# Tuning a minibinder against RecX

The surface of RecX that this binder covers is mostly helical, with exposed leucines and a loop tyrosine set among charged side chains. Such a surface offers greasy patches to bury, along with arginines and acids to pair with. The target is the regulatory protein RecX from a Crocinitomicaceae bacterium, and the binder is a 63-residue minibinder with two helices and a tail. All the structures and binding outcomes described here came from computation, and none was measured.

Target sequence: MEWKEKIRHWCARCERSRSETKSKLNSLIASPREADEFLEILEKEGFINEERFMRAFIHDHFKLKNWGPRKLYHALLKKGCESHQIEENLALITPKEVRNALNQTIALRFTLYPDEHKTHRERLIRYLQNRGYTLDNILSALSRL

Starting binder: MTKEEFQEIQIIIAIIIARFLKETGGEYTEEIADKLMDFVQERLAQIYREKRYEKMGPPPKRR

Folding the sequences together gives this model.
Amino acid sequence: MEWKEKIRHWCARCERSRSETKSKLNSLIASPREADEFLEILEKEGFINEERFMRAFIHDHFKLKNWGPRKLYHALLKKGCESHQIEENLALITPKEVRNALNQTIALRFTLYPDEHKTHRERLIRYLQNRGYTLDNILSALSRL
Amino acid sequence: MTKEEFQEIQIIIAIIIARFLKETGGEYTEEIADKLMDFVQERLAQIYREKRYEKMGPPPKRR
């Protein structure tokens, strides 16, 4: 199988970041220059698109796993996305959506540790901060319990 | 798998893990339980993505 067909199929399976695709190409071919040239071809053909990747990433991690905005930001940086573009995409998440995702995170947490907001409040706050939520949002959500 | 099924499955697993914590008296720490929930979420998200792409098929080539 030709490596060009292999990489196109691999990109078609899910949205891929530019950085991830470059790494995959370097694993398939020995010439870094040829890999860089084909990366541009894939982008022009629409097999990869960084904006599309970020939107898919946010959908998968915010809507499904309820990651807060700070965790989403740092994870996208680690994927090689540009900081300004990340901020623009995260700004599309409304404050209401953030509150709803935080409430769902707390509800799932209480399945594991009932009454954690009373018995281990500092541990719960630290957990929610590590899930990417701001202290202000966390304290507001806990005050309504 | 739907988003609703994703949510239902993770709750069921959290209930099982919570029962395990109660019955073992903490021999396997809360740290282990937290890691297990992270693995569950990651695996369910992978399954969700795979099912979505199977349903949609490859994206059409841009003109």
């Amino acid at each position: 199988m030709e490596w060009k067909e292999k990489i196109r199929h691999w990109c078609a399976r899910c949205e891929r970041s530019r950085s991830e695709t470059k790494s995959k190409l370097n694993s398939l071919i020995a010439s870094p220059r040829e890999a860089d040239e084909f990366l541009e071809i894939l982008e022009k053909e629409g097999f990869i698109n960084e904006e599309r990747f970020m939107r898919a990433f946010i959908h998968d991690h915010f809507k499904l796993k309820n990651w807060g905005p700070r965790k989403l930001y740092h994870a996208l940086l680690k994927k090689g996305c540009e900081s300004h573009q990340i901020e623009e995409n995260l700004a599309l998440i409304t404050p209401k959506e953030v509150r709803n995702a935080l409430n769902q995170t707390i509800a799932l947490r209480f399945t594991l540790y009932p009454d954690e907001h009373k018995t281990h409040r500092e541990r719960l706050i630290r957990y929610l901060q590590n899930r990417g939520y701001t202290l202000d949002n966390i304290l507001s959500a806990l005050s309504r319990l | 798998m739907t988003k609703e099924e994703f949510q239902e499955i993770q709750i069921i697993i959290a209930i099982i893990i919570a029962r395990f914590l109660k019955e073992t008296g903490g021999e396997y720490t809360e740290e282990i339980a937290d890691k297990l929930m992270d693995f569950v979420q990651e695996r369910l998200a992978q399954i969700y993505r795979e099912k979505r792409y199977e349903k949609m098929g490859p994206p059409p080539k841009r003109r």

In the starting model, the binder's first helix ran from target L64 past L108, T111 and L112. Its second helix formed salt bridges with target D60, K65, R109 and R123, and its tail lay against target A12 and F47. Each trial made substitutions in the template, meaning the best binder so far, and was ranked against it.

## 1. A18→N/P58→K

A18→N/P58→K ranked lower, so the starting design remained the template. Binder A18, in the first helix, had rested on target L112, while P58 in the tail had grazed target A12. The variant could not be placed reliably on RecX, which left no new contacts to explain the drop.

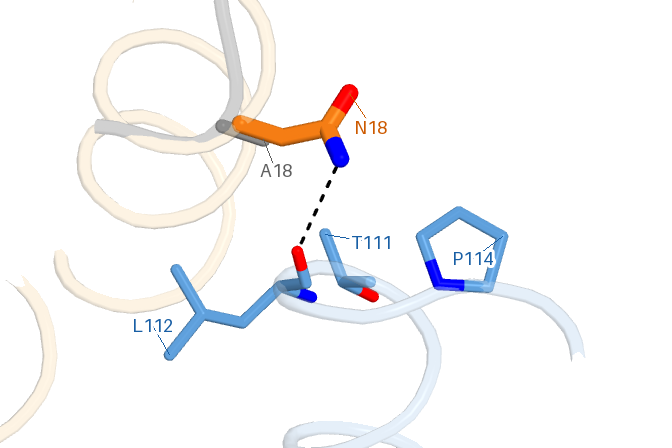
Binder A18→N beside target T111, L112 and P114, with the old side chain in gray, the new one in orange and target residues in blue. Throughout, dashed lines are the polar contacts of just the one model drawn; the discussion ignores those that don't recur across predictions.

## 2. A45→M/P60→H

With A45→M/P60→H, the design ranked higher and became the template. In the second helix, A45 had touched only target K65, whereas the longer, flexible methionine also reached D60 and L64. In the tail, H60 replaced a proline with no lasting contact, settling against target G46 and F47 and forming a backbone-to-backbone hydrogen bond with G46. Either gain may have outweighed the lost bond between binder Q7 and target Q104.

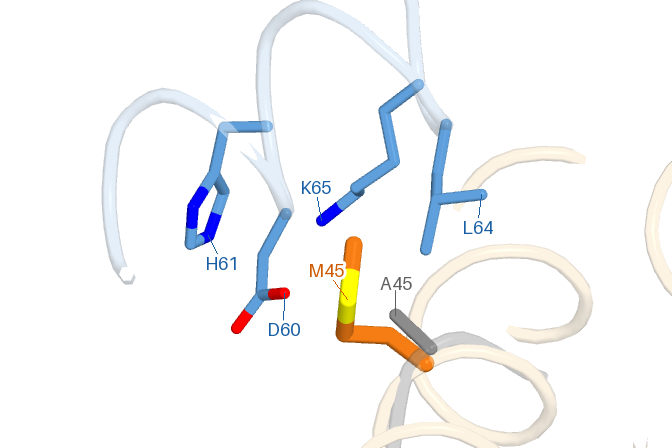
Binder A45→M with target D60, H61, L64 and K65.

## 3. Q7→I/D34→E

Q7→I/D34→E ranked far lower and was dropped. Binder Q7 had only brushed target K63 and L64, but D34, in the second helix, had held a salt bridge to target R109 and a hydrogen bond to Y113. Glutamate keeps the charge and adds a carbon, which may have spoiled that fit, though there was no dependable model of the new complex to check.

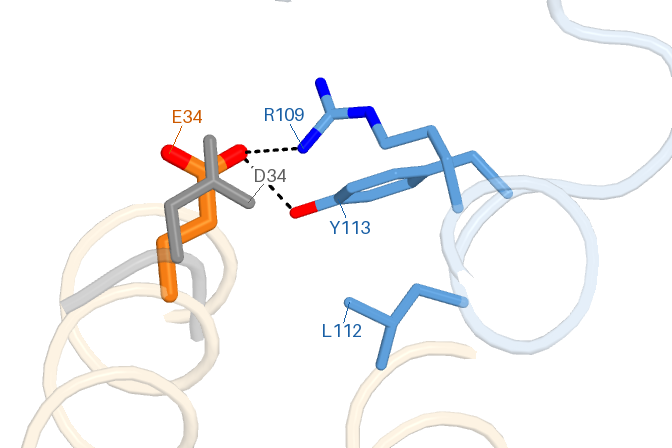
Binder D34→E near target R109, L112 and Y113.

## 4. L21→I/Q41→E

L21→I/Q41→E ranked higher, and both substitutions were carried forward. In the second helix, Q41's hydrogen bond to target R131 became a salt bridge from E41, a side chain of similar shape with a complementary charge. That seems the likelier source of the gain, since I21 made less contact with target Y113 than leucine had. Binder Q7 also regained its bond to target Q104, while binder E42 lost its bridge to target K65.

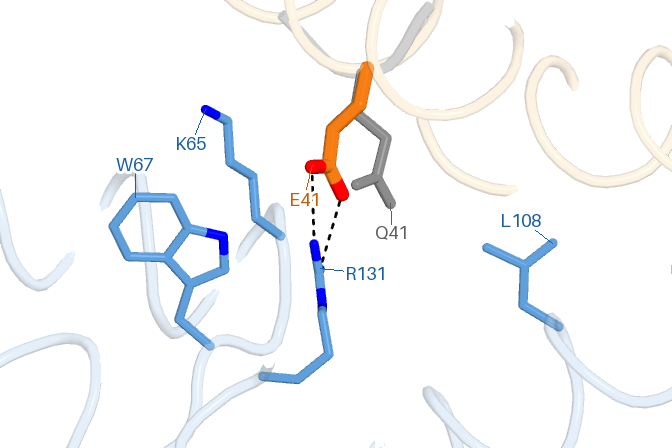
Binder Q41→E among target K65, W67, L108 and R131.

## 5. K3→E/Q10→R/I21→K/R52→Y

The combination K3→E/Q10→R/I21→K/R52→Y ranked far lower and was discarded. In the first helix, R10 gained hydrogen bonds around target L64, K65 and N66, but brought its positive charge close to target R131. Binder Y52 gave up the salt bridge to target D60, binder E3 switched its hydrogen bond from target K63 to H59, and binder K21 leaned on target Y113. Repulsion at position 10 is a plausible cause, although it was not tested alone.

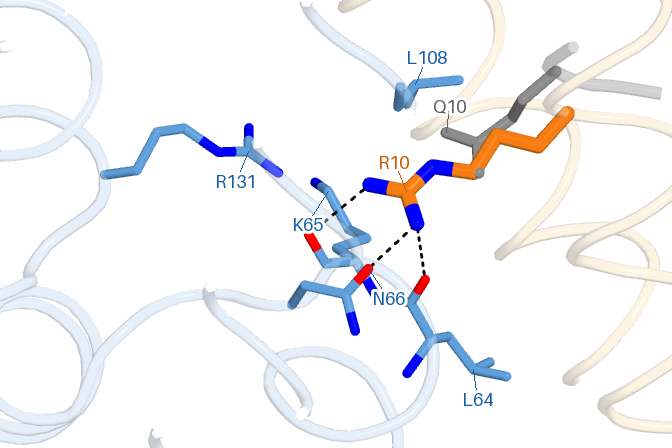
Binder Q10→R with target L64, K65, N66, L108 and R131.

## 6. A14→Y/R52→E

A14→Y/R52→E ranked far lower, leaving the template unchanged. Binder A14 had sat against target T111, where a tyrosine ring may not fit. Binder R52 had paired with target D60, so glutamate could have turned attraction into repulsion. Both ideas rest on the old contacts, because the variant's placement was too uncertain to interpret.

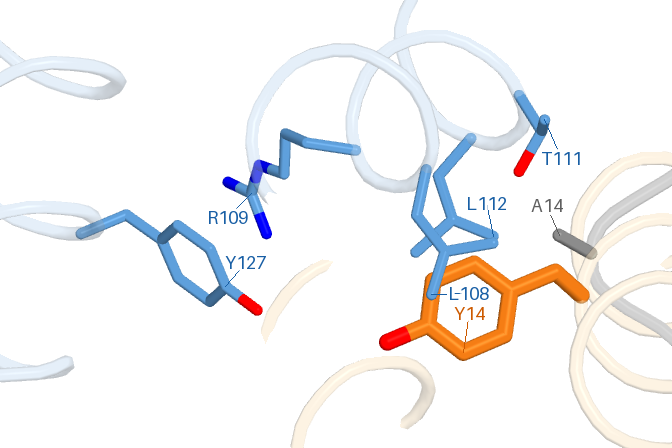
Binder A14→Y beside target L108, R109, T111, L112 and Y127.

## 7. D34→E/R49→Y

The design carrying D34→E/R49→Y ranked far lower and was set aside. Binder E34 kept the salt bridge to target R109 but lost both the hydrogen bond and the close fit with Y113. Further along the helix, position 49 traded a salt bridge to target D60 for a hydrogen bond and packing. Together with trial 3, this suggests that the shorter aspartate suits position 34, though D34→E had a companion both times.

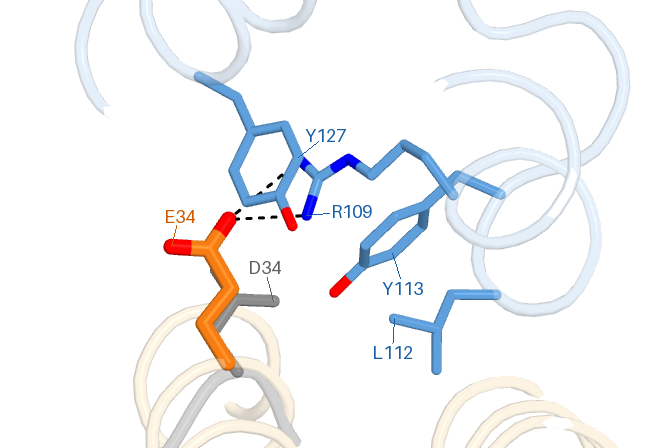
Binder D34→E with target R109, L112, Y113 and Y127.

## 8. I15→R/A18→H/E30→F/A33→G

I15→R/A18→H/E30→F/A33→G ranked higher and became the template. Binder F30 gave up glutamate's salt bridge but laid its ring against target Y113, E116, H120 and R123, and binder D34 picked up a bridge to that arginine. In the first helix, H18 hydrogen-bonded to the backbone of target L112 and reached P114, while R15 sat more fully on target T111. Binder G33, like alanine, made only slight contact. Broader coverage around target Y113 probably helped, but no single substitution can take the credit.

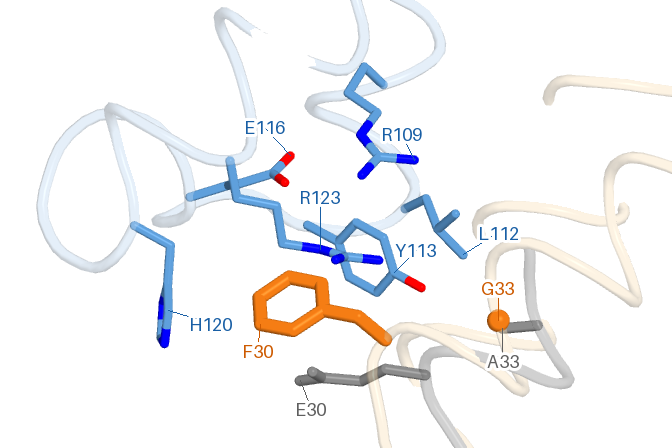
Binder E30→F/A33→G near target R109, L112, Y113, E116, H120 and R123.

## 9. A14→L/E31→Q

A14→L/E31→Q ranked far lower, and neither substitution was kept. Binder A14 had nestled against target T111 and L112, but leucine touched only L112. Nearby, binder I17 lost target L112, binder H18 lost target P114, and binder F30 lost its backbone bond to target Y113. Since binder E31 had hardly met target R123, the likelier explanation is that extra bulk at position 14 displaced the first helix.

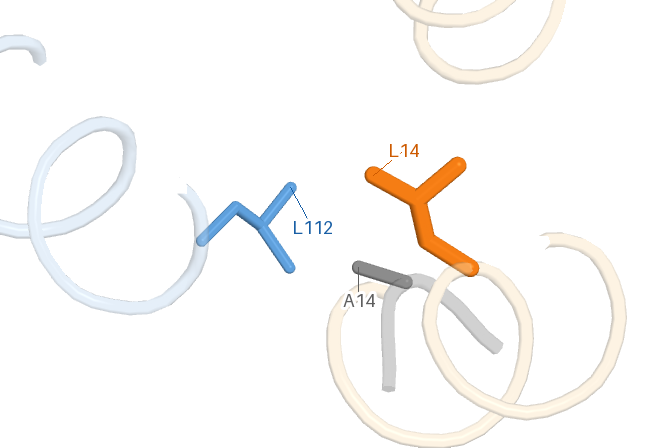
Binder A14→L beside target L112, with the old binder laid onto the new pose.

## 10. I21→Y/F30→Y/R49→H/H60→Y

After I21→Y/F30→Y/R49→H/H60→Y, the design ranked lower and the template stood. Binder Y30 added a hydrogen bond to target R123 but lost E116 and H120, and binder D34 lost its bridge to that arginine. Binder Y21 found no steady partner. These losses may have outweighed the closer contacts of binder H49 with target D60 and of binder Y60 with target G46 and F47.

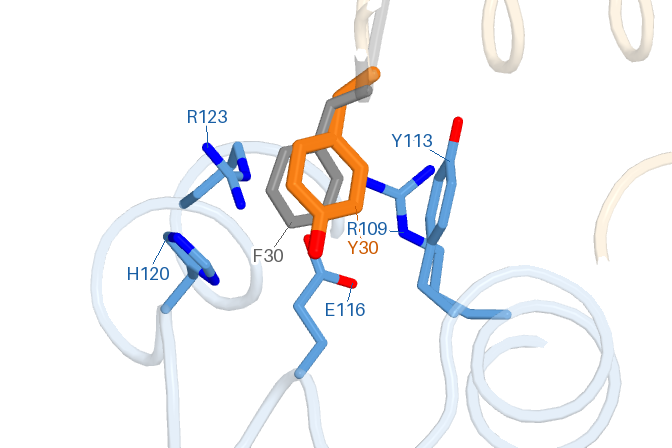
Binder F30→Y among target R109, Y113, E116, H120 and R123.

## 11. E41→F/Y53→L

E41→F/Y53→L ranked far lower and was dropped. Binder F41 still lay against target K65, but an uncharged ring could not keep the salt bridge to R131. At the end of the second helix, L53 only skimmed target A12 and R13, where tyrosine had rested. The lost charge pair is a reasonable suspect, consistent with trial 4.

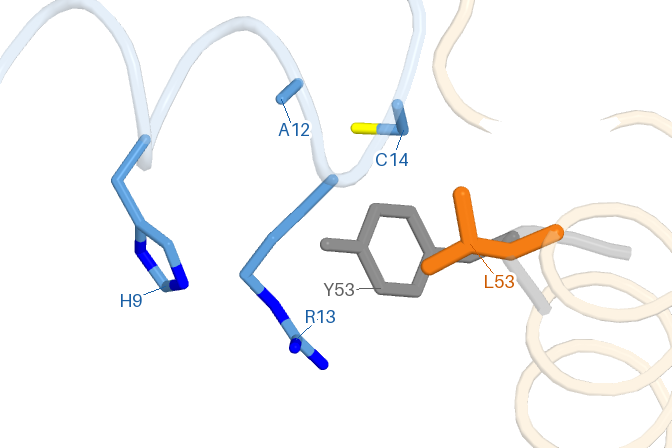
Binder Y53→L near target H9, A12, R13 and C14.

## 12. F6→V/I11→F

F6→V/I11→F ranked about level with the template, which was retained. Both sites lie in the first helix: the smaller V6 lost touch with target L64, while the larger F11 kept target L108 and T111 and added A107. The loss and gain may have cancelled, or neither may have mattered much.

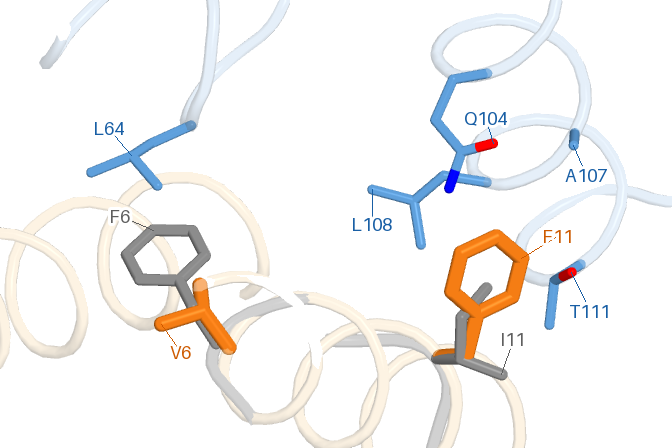
Binder F6→V/I11→F with target L64, Q104, A107, L108 and T111.

## 13. I13→A/Y53→V

The ranking hardly moved with I13→A/Y53→V, and the template stayed. Binder position 13 had no lasting target contact in either form. Binder V53 lost most of tyrosine's contact with target A12 and R13, while the tail prolines gained target A12, C14 and E15 and let go of F47. The ring at position 53 thus appeared dispensable, pointing further toward E41→F as the problem in trial 11.

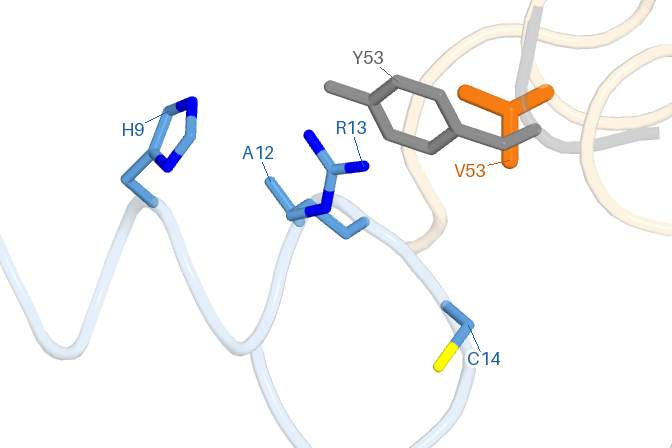
Binder Y53→V beside target H9, A12, R13 and C14.

## 14. K3→V/I11→F

K3→V/I11→F ranked about the same and was not adopted. Binder V3 touched target L64 as lysine had, and binder F11 again extended to target A107. Binder Q7 also gained a hydrogen bond to the backbone of target L64. The added contacts brought no evident benefit.

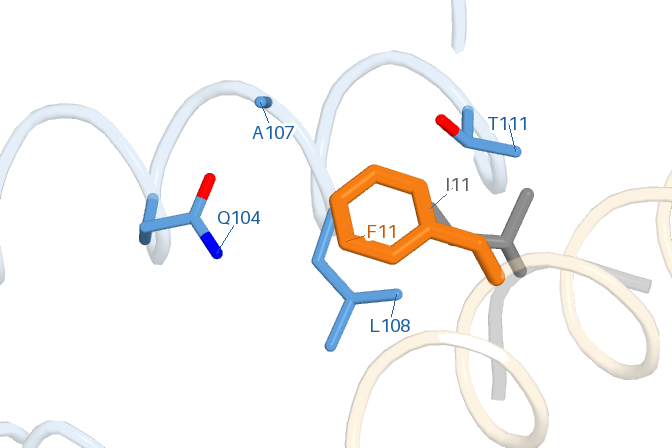
Binder I11→F near target Q104, A107, L108 and T111.

## 15. I11→L/H18→R/T29→V/R62→N

I11→L/H18→R/T29→V/R62→N ranked lower, so the template was kept. Binder R18 stayed against target L112 and P114 but lacked histidine's hydrogen bond to the backbone. In the tail, the shorter, neutral N62 lost the salt bridge to target E15 and the bond to A12. Binder positions 11 and 29 kept their contacts, so the missing polar links offer the likelier explanation.

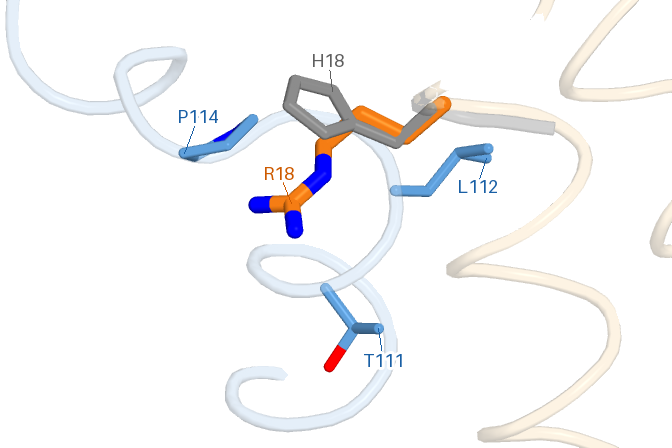
Binder H18→R with target T111, L112 and P114.

## 16. R52→Q/Y53→V

R52→Q/Y53→V left the ranking essentially unchanged and was not carried forward. Binder Q52 lost the salt bridge to target D60, and binder V53 only grazed target R13. That bridge therefore seemed expendable, and its loss alone is unlikely to explain the large drops in trials 5 and 6.

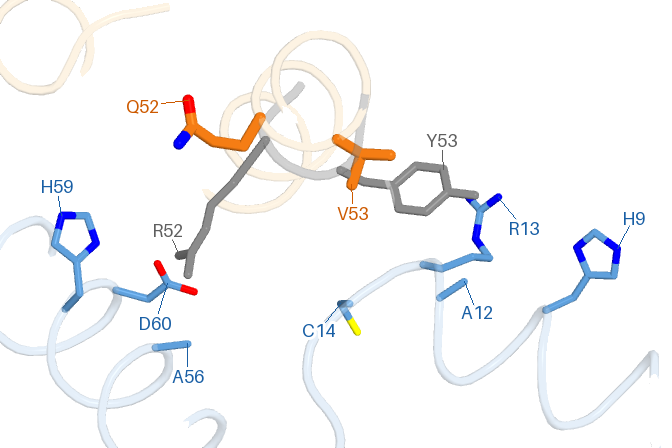
Binder R52→Q/Y53→V with target H9, A12, R13, C14, A56, H59 and D60.

## The final design

The best design overall was the template from trial 8, which ranked far higher than the start and had a confidently predicted interface. It carried I15→R/A18→H/L21→I/E30→F/A33→G/Q41→E/A45→M/P60→H, accumulated in trials 2, 4 and 8.

Final binder: MTKEEFQEIQIIIARIIHRFIKETGGEYTFEIGDKLMDFVEERLMQIYREKRYEKMGPPHKRR

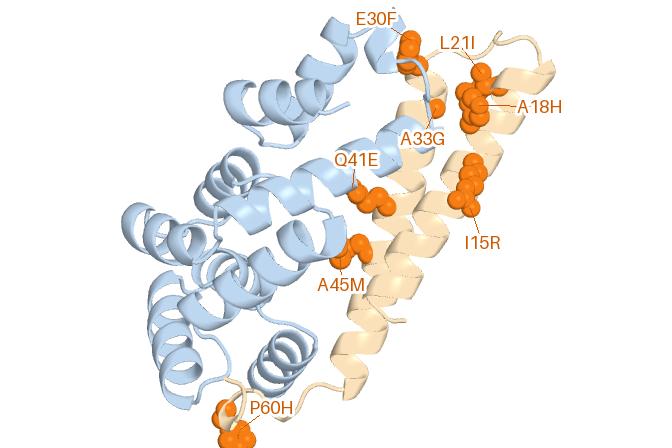
The whole final complex, with the target in pale blue, the binder in pale orange and side chains that differ from the start as orange spheres.

## What RecX wants from a binder

The predictions favor acids facing the target's arginines: aspartate at binder position 34 for target R109, R123 and neighboring Y113, and glutamate at 41 for target R131. Around target T111 to P114, they favor a small alanine at binder position 14, a hydrogen-bonding histidine at 18 and a phenylalanine ring at 30. The best design also used methionine at 45 to cover target D60, L64 and K65, and arginine at 62 to pair with target E15. Because substitutions always came in groups, each preference is an inference.

The predictions argue against bulk at binder position 14, a longer acid at 34, a nonpolar ring at 41 and a positive charge at 10, close to target R131. Binder positions 3, 6, 11, 13, 52 and 53 each tolerated at least one substitution, making them the most promising places for variation.